# Editing a minibinder against a DUF551 domain-containing protein

Target, a DUF551 domain-containing protein: MSRNRSLEEIQEDIRMLTRVPSEFIHAKLDELAEEIGELAKPKWIPCSERIPEEPKENPVFDGKCLEVYLVTTKYGSSDQDKVYPFRAFWNGINFTDGWGILDVIARMPLPEVFRG

Starting binder, 83 residues: MSEEEKLIKKIEKIMKEMDKVKRKIIKKLEEMVEVYKNYPGEEAEEKFAKLKDKISDLSDELAELEEEFEELVERLERERRKQ

Predicted complex (target, then binder):
């Protein structure tokens, strides 16, 4: 499914709104506003649905890097046992926080760093 | 000025007003993109809701102008059939 348009593609459509025929303009506005809102939402990916991809090579470190994710871990069998999300490393087999193997139920990519 | 010329002028004015409203909507969508870039999720959601409300109001205004435009075009077509 190719519902995920880049921000750049969305911005081009915004710039061209004055060229959209009247019969389509209102549907286009709804589409654009929804797409912008969806970009802002964090996307948790349950590990039960899909494990993360194999870590990619990092040329700076001459080998595979640990991939970094924001994770939700499980300490019990219920949602009440979940803790605040935190940063963890994916090595291709397990998630770890540097102290031990974590029981991760969902992850998401970290956002880009702040650029002031 | 003939009635046809008066109607053409009114249509031109409405088209300019519709363009202005479309440009206001563009500005609000661009503001939504800036919210996406600058604010964390919960704060961004409140700002998105407010911007979506403003876009909805502008969209309603555009629809009213579109209706007036269609009425003027129909009047112009009737005027041209008289000649």
């Amino acid at each position: 499914m190719s519902r995920n348009r880049s921000l750049e593609e969305i911005q081009e459509d915004i710039r061209m709104l004055t060229r959209v025929p009247s019969e389509f303009i209102h549907a286009k506005l709804d589409e654009l506003a929804e797409e912008i809102g969806e970009l802002a939402k964090p996307k948790w990916i349950p590990c039960s649905e899909r494990i993360p991809e194999e870590p990619k090579e990092n040329p700076v470190f001459d080998g595979k890097c640990l991939e970094v994710y924001l994770v939700t871990t499980k300490y019990g069998s219920s949602d009440q046992d979940k803790v605040y999300p935190f940063r963890a490393f994916w090595n291709g087999i397990n998630f770890t926080d540097g102290w031990g193997i974590l029981d991760v139920i969902a992850r998401m990519p970290l956002p880009e760093v702040f650029r002031g | 000025m003939s009635e046809e010329e008066k109607l053409i002028k009114k249509i031109e004015k409405i088209m300019k007003e519709m363009d202005k409203v479309k440009r206001k909507i563009i500005k609000k969508l661009e503001e939504m993109v800036e919210v996406y870039k600058n604010y964390p999720g919960e704060e961004a959601e409140e700002k998105f809701a407010k911007l979506k409300d403003k876009i909805s109001d502008l969209s309603d205004e555009l629809a009213e102008l579109e209706e007036e435009f269609e009425e003027l075009v129909e009047r112009l077509e009737r005027e041209r059939r008289k000649q």

Two binder helices lie against a largely helical site. The target offers nonpolar side chains there, including Ile14, Leu17, Ile25, Leu29 and Ile36, with polar His26 among them. Every structure and outcome here is a computed prediction, with nothing measured.

Each candidate is made from and compared with the reference, the best design so far. Residues belong to the binder unless marked as the target's.

## Candidate 1

Lys9Met changes a residue with no stable target contact. Ile26Val shortens a side chain resting on target Ile14 and Leu17, and Leu62Val one resting on target Ile25. Is the prediction a gain, a loss or a wash?

A loss, so the starting design remains the reference. The candidate has no reliable placement on the target, leaving no contacts to explain the result or single out an edit.

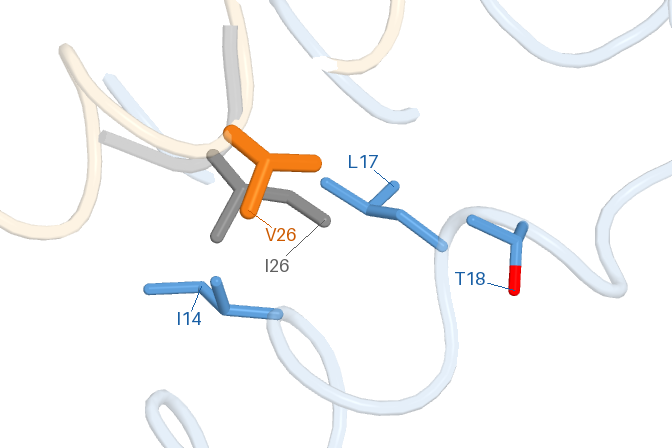
Ile26Val beside target Ile14, Leu17 and Thr18, with the old side chain gray, the new one orange and the target's residues blue. Throughout, dashed lines are the polar contacts of just the one model drawn; the discussion ignores those that don't recur across predictions.

## Candidate 2

The edits are Glu45Asp, Ile55Ala and Glu66Asn. Glu45 grazes target Lys41, Ile55 has no lasting contact, and Glu66 hydrogen-bonds to target His26. Where should this candidate rank in predicted binding?

Far above the reference, which it replaces. The binder shifts: Asp45 forms a salt bridge with target Lys41, Ala55 meets target Leu29, and Asn66 meets target Ser22. Lys22 now reaches target Ser22 and Ile25 and hydrogen-bonds to the backbone of target Val20, while some first-helix packing is lost. The small alanine may let the helix settle closer, though the three edits share the credit.

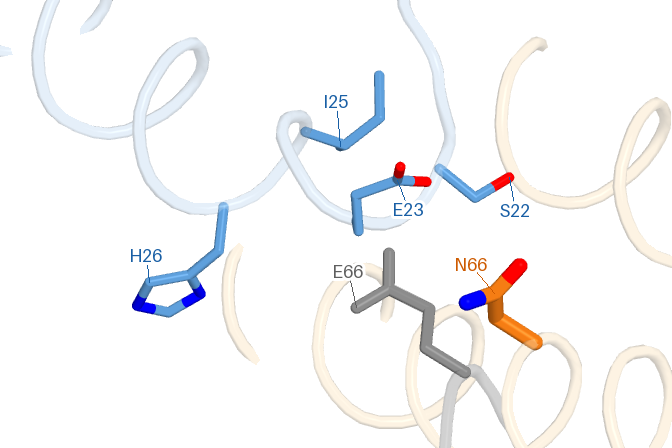
Glu66Asn near target Ser22, Glu23, Ile25 and His26.

## Candidate 3

Leu29Val alters a contact with target Ile14 and Ile36, Tyr36Glu one with target Ala40 and Lys41, and Lys37Arg a faint one with target Glu112. Is the set expected to enhance or reduce affinity?

It is expected to reduce it sharply, and is dropped. No convincing complex emerges. Valine may fall short of the target's isoleucines, and glutamate puts a charge where a ring sat.

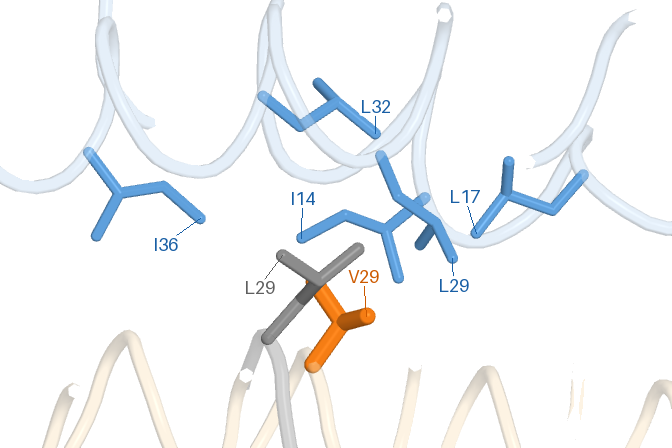
Leu29Val amid target Ile14, Leu17, Leu29, Leu32 and Ile36.

## Candidate 4

Leu29Val, again facing target Ile14 and Ile36, joins Met18Ile and Leu62Gln. Met18 brushes target Ser22, and Leu62 lies against target Ser22 and Ile25. Gain, loss or wash in the model?

A large loss, with no dependable pose, and the reference stands. Valine at 29 is common to this candidate and the last, which makes it suspect, but polar glutamine beside target Ile25 could also be costly.

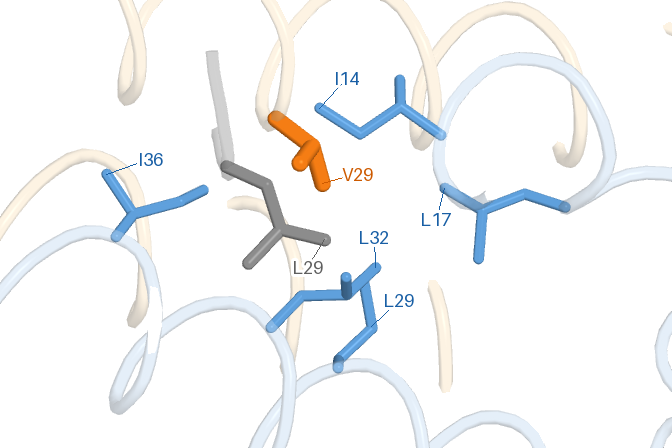
Leu29Val with target Ile14, Leu17, Leu29, Leu32 and Ile36 around it.

## Candidate 5

This candidate carries Lys50Glu, Ala55Ile, Ser59Val and Asn66Glu. Lys50 has no regular partner, while Ala55, Ser59 and Asn66 touch target Leu29, His26 and Ser22 respectively. How should its predicted binding rank?

Far below the reference, which stays. Its position on the target is uncertain. Two of candidate 2's edits are undone, and branched side chains at 55 and 59 may hold the second helix away from the target.

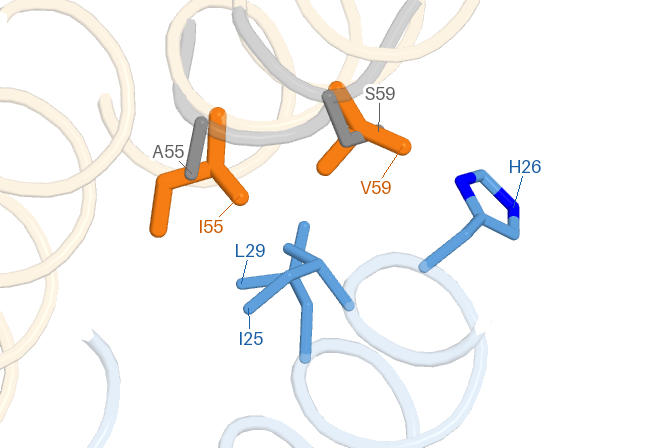
Ser59Val and Ala55Ile, laid onto the earlier pose, near target Ile25, His26 and Leu29.

## Candidate 6

The edits are Leu29Phe, Lys37Phe, Asp45Glu and Phe48Tyr. Leu29 touches target Ile14 and Ile36, Lys37 skims target Glu112, Asp45 pairs with target Lys41, and Phe48 covers target Ile36 and Gly37. Should modelled affinity rise or fall?

It falls steeply, and the edits are discarded. No trustworthy pose is found. A rigid ring at 29 may not fit where leucine does, and tyrosine at 48 brings a hydroxyl to a nonpolar contact.

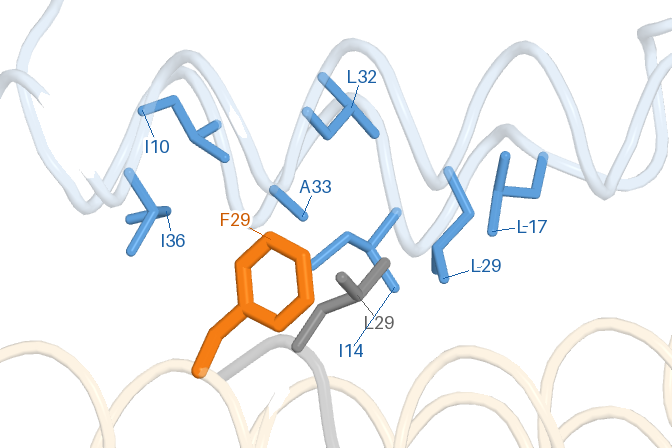
Leu29Phe among target Ile14, Leu17, Leu29, Leu32 and Ile36.

## Candidate 7

Ile26Val trims the contact with target Ile14 and Leu17, and Ser56Tyr enlarges a residue just within reach of target His26 and Leu29. Ala44Met and Leu65Ile change residues without stable contacts. Is this a predicted gain, loss or wash?

A gain, and the new reference. Val26 keeps its partners, Met44 reaches target Ala40, and Ile65 stays clear. Tyr56 lies across target His26, Leu29 and Asp30, hydrogen-bonding to the aspartate. Ile25, Leu29 and Met32 pick up target Leu17, Leu32 and Ile36 respectively. This broader nonpolar packing may outweigh the contacts lost, including Asp45's salt bridge.

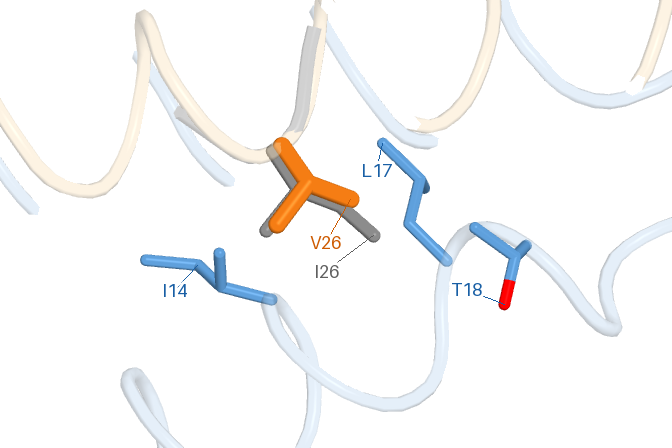
Ile26Val by target Ile14, Leu17 and Thr18, with the old binder laid onto the new pose.

## Candidate 8

The edits are Tyr36Val, Lys37Leu, Leu62Val and Glu67Ala. Tyr36 touches target Leu39 and Ala40 and hydrogen-bonds to the former's backbone. Lys37 grazes target Leu7 and Gln11, Leu62 meets target Ser22 and Ile25, and Glu67 has no settled contact. Where should predicted binding rank?

Above the reference, so all four are carried forward. Val36 gives up the hydrogen bond but nestles among target Ile36, Leu39 and Ala40, and Leu37 meets target Leu7. Aliphatic side chains plausibly suit this oily end of the site. Val62 keeps its partners, Ala67 has none, and Lys22 gains a hydrogen bond to target Ser22. Both valines from candidate 1 are now present, so neither is harmful in every setting.

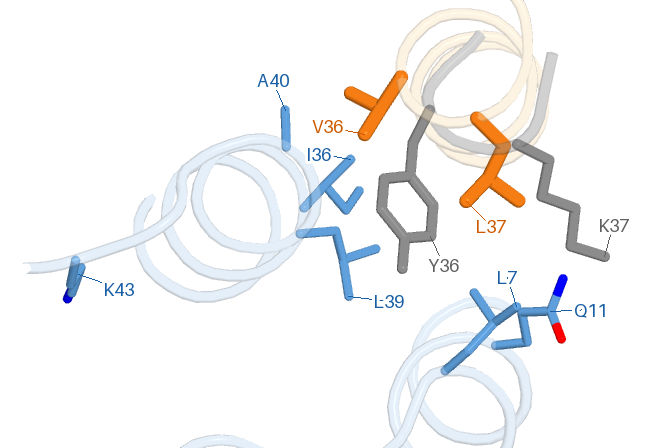
Tyr36Val and Lys37Leu near target Leu7, Gln11, Ile36, Leu39 and Ala40.

## Candidate 9

Ile25Trp, Ala55Tyr, Ser59Tyr and Val62Leu all add bulk. Ile25 contacts target Leu17, and Ala55 target Leu29. Ser59 skims target Ile25, His26 and Leu29, while Val62 meets target Ser22 and Ile25. Is affinity expected to be enhanced or reduced?

Greatly reduced in the prediction, so the reference holds. The binder finds no clear placement. Leucine at 62 was accommodated earlier, so crowding by the three aromatic side chains is the likelier cause.

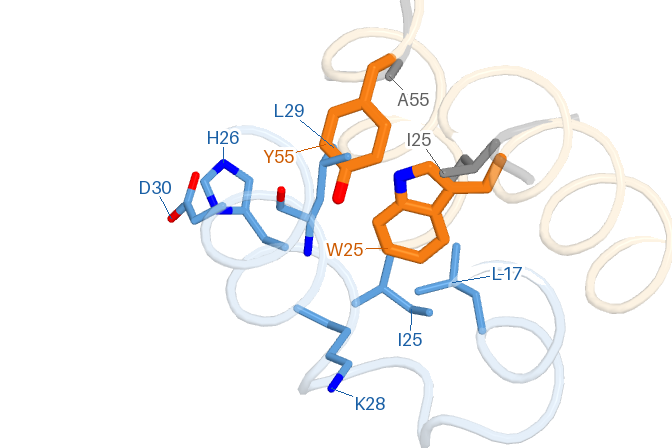
Ile25Trp and Ala55Tyr, laid onto the earlier pose, near target Leu17, Ile25, His26 and Leu29.

## Candidate 10

Next come Asp19Leu, Leu29Tyr, Leu37Glu and Ala55Tyr. Asp19 brushes target Thr18, and Leu29 sits among target Ile14, Leu29, Leu32 and Ile36. Leu37 touches target Leu7, and Ala55 target Leu29. Does the model give a gain, a loss or a wash?

A heavy loss, without a credible complex, and nothing is kept. Tyrosines at 29 and 55 probably overfill the space around target Leu29, while glutamate is a poor partner for target Leu7.

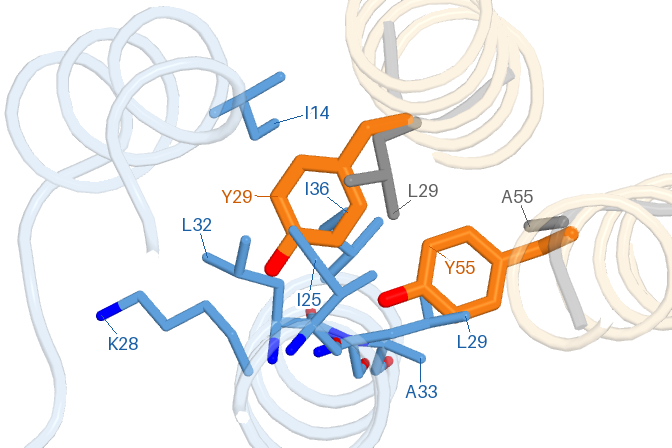
Leu29Tyr and Ala55Tyr, laid onto the earlier pose, near target Ile14, Leu29, Leu32 and Ile36.

## Candidate 11

The edits are Lys22Arg, Arg23Met, Glu30Gln and Phe48Leu. Lys22 lies along target Thr18, Ser22 and Ile25, hydrogen-bonding to target Ser22 and the Val20 backbone. Arg23 grazes target Thr18, Glu30 grazes target Ile14 and Arg15, and Phe48 covers target Ile36 and Gly37. How should predicted binding rank?

Below the reference, which is retained. Arg22 keeps the hydrogen bonds but packs only against target Thr18, as does Met23. Gln30 remains marginal, Leu48 loses hold of the target, and Tyr56 loses its packing with target Asp30. Thinner packing at 22 and 48 may explain the decline.

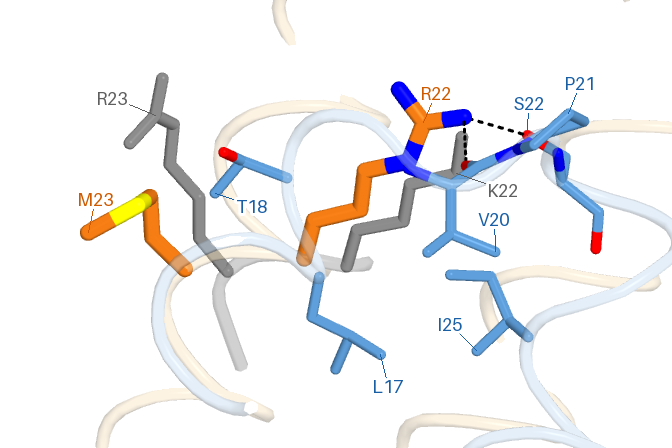
Lys22Arg and Arg23Met near target Thr18, Val20, Ser22 and Ile25.

## Candidate 12

Lys22Gly removes the side chain bonded to target Val20 and Ser22. Val36Phe changes the contact with target Ile36, Leu39 and Ala40, and Tyr56Phe removes the hydroxyl bonded to target Asp30. Is the expected effect on affinity enhancing or reducing?

Strongly reducing, by prediction, and the set is rejected. No pose is well supported. Glycine is a natural suspect because it erases the lysine's contacts and tends to weaken helices, whereas position 36 has held a ring before.

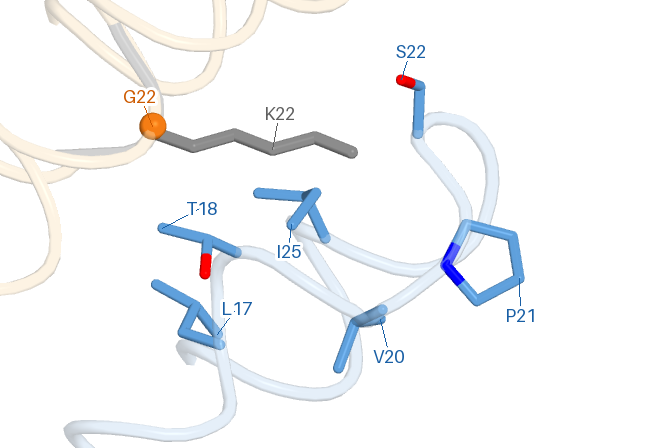
Lys22Gly, laid onto the earlier pose, near target Thr18, Val20, Ser22 and Ile25.

## Candidate 13

Glu12Thr, Lys54Gln and Glu70Met each remove a charge from a position with no persistent target contact. Predicted gain, loss or wash?

A wash, leaving the reference in place. The new side chains do not engage the target either, which probably explains the indifference.

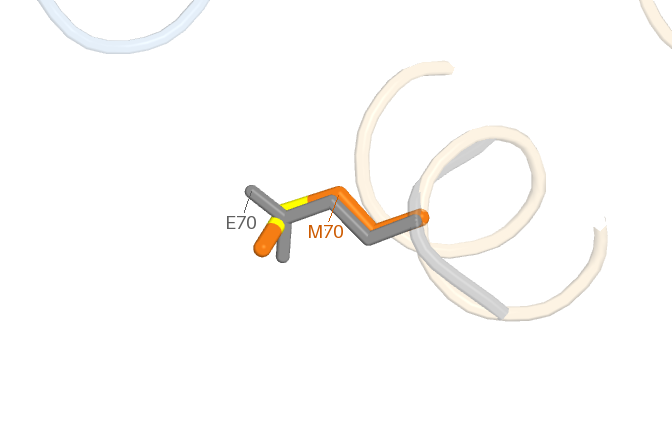
Glu70Met, with the old binder laid onto the new pose and no target residue close enough to draw.

## Candidate 14

The edits are Met18Ala, Asp19Asn and Glu31Gln. Met18 and Asp19 lightly touch target Ser22 and Thr18 respectively, and Glu31 has no stable partner. Where should the candidate stand in modelled binding?

About level with the reference, which stays. Ala18 and Asn19 make the same glancing contacts and Gln31 makes none, suggesting that these positions contribute little.

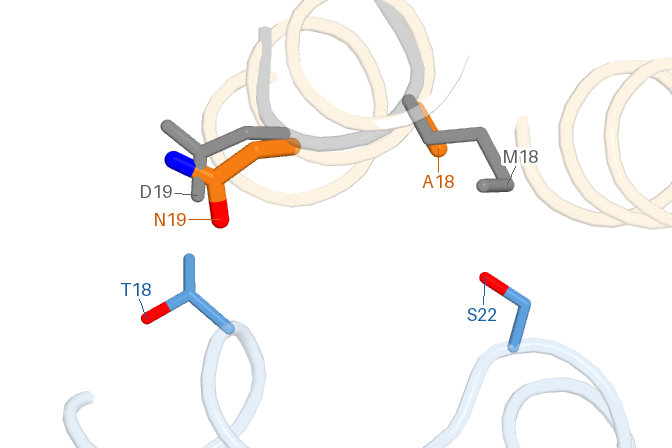
Met18Ala and Asp19Asn beside target Thr18 and Ser22.

## Candidate 15

Ile25Thr, Val33Met and Ala55Asp replace residues touching target Leu17, Ile36 and Leu29 respectively. Are they expected to enhance or reduce affinity?

They are expected to reduce it greatly, and are set aside. The binder cannot be placed with any certainty. Threonine and aspartate bring polar groups against target leucines, where shedding water is likely costly, and the longer methionine may also fit poorly.

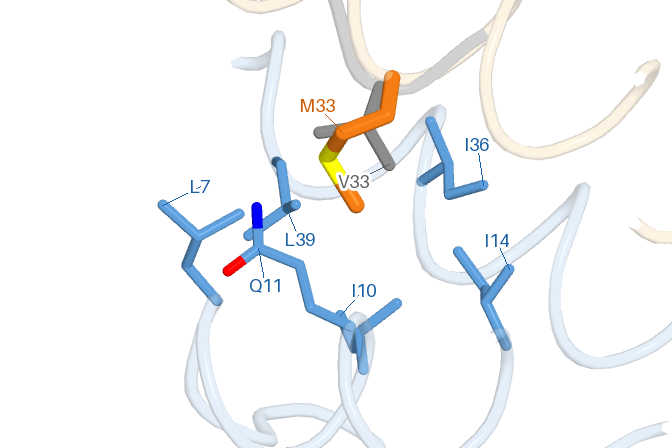
Val33Met near target Leu7, Ile10, Gln11, Ile14 and Ile36.

## Candidate 16

This set is Val33Ile, Glu46Arg, Tyr56Asp and Val62Leu. Val33 touches target Ile36, Glu46 has no regular contact, Tyr56 spans target His26, Leu29 and Asp30, and Val62 meets target Ser22 and Ile25. Is the computed result a gain, a loss or a wash?

A wash, so the reference is unchanged. Ile33 additionally reaches target Leu7 and Ile14, Leu62 keeps the same partners, and Arg46 has none. Asp56 sits near the like charge of target Asp30, but Lys52 forms a salt bridge with that residue. Lys22 loses its bond to target Ser22, and Leu37 its hold on target Leu7. These changes may cancel out.

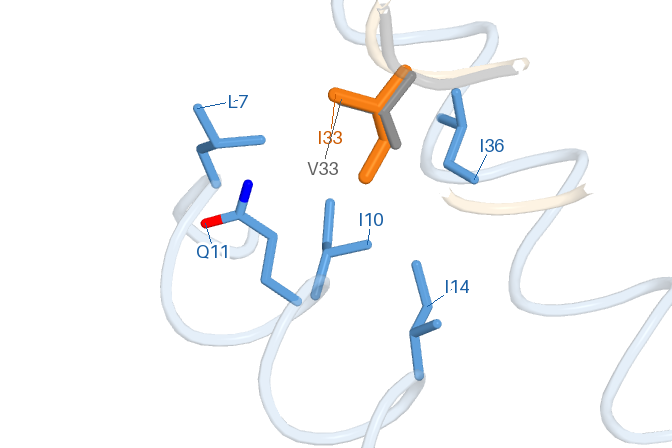
Val33Ile near target Leu7, Ile10, Gln11, Ile14 and Ile36.

## Candidate 17

Tyr56Ser removes the ring lying across target His26, Leu29 and Asp30. Glu12Ala, Ile65Leu and Glu77Arg change residues with no lasting contact. How should predicted binding rank?

Roughly level with the reference, and the edits are not adopted. Ser56 only skims target His26 and Leu29, Ser59 now rests against target His26, and the other edited residues stay clear. Despite its contacts, Tyr56 appears dispensable, so candidate 7's gain may owe more to its edits at 26 or 44.

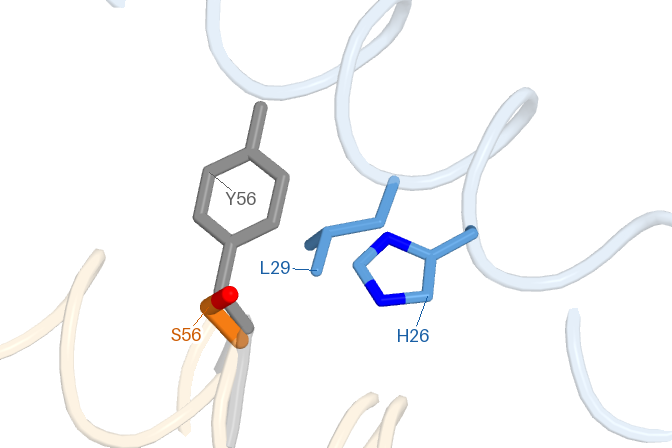
Tyr56Ser near target His26 and Leu29, with the old binder laid onto the new pose.

## What this target wants

The best design is candidate 8, which includes the edits of candidates 2 and 7. It is predicted to bind far better than the start, with a confidently modelled interface.

Its sequence: MSEEEKLIKKIEKIMKEMDKVKRKIVKKLEEMVEVVLNYPGEEMDEKFAKLKDKAYDLSDEVAEINAEFEELVERLERERRKQ

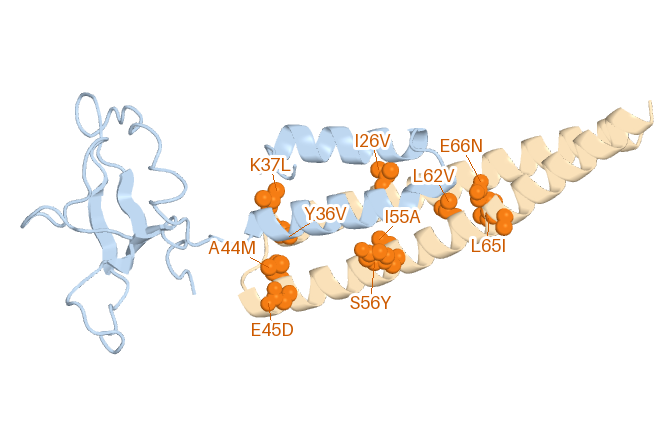
The final complex, with the target pale blue, the binder pale orange and side chains that differ from the start as orange spheres.

The predictions favor an aliphatic face on the binder's first helix. Leu29 sits at its center, among target Ile14, Leu29, Leu32 and Ile36. Ile25 and Val26 cover target Leu17, while Met32, Val33 (or isoleucine) and Val36 gather around target Ile36, and Leu37 reaches target Leu7. At the other end, lysine at 22 combines packing with hydrogen bonds to target Val20 and Ser22.

On the second helix, they favor phenylalanine at 48 over target Ile36 and Gly37, alanine at 55 against target Leu29, and small serine at 59. Valine or leucine at 62 suits target Ile25, and neutral Asn66 lies beside target Ser22. Position 56 is tolerant, as are peripheral positions such as 12, 18, 19 and 70.

The predictions argue against valine or aromatic rings at 29, bulk or charge at 55, glycine at 22, and polar side chains against the target's nonpolar patches. Because edits always come in groups, each of these preferences remains an inference.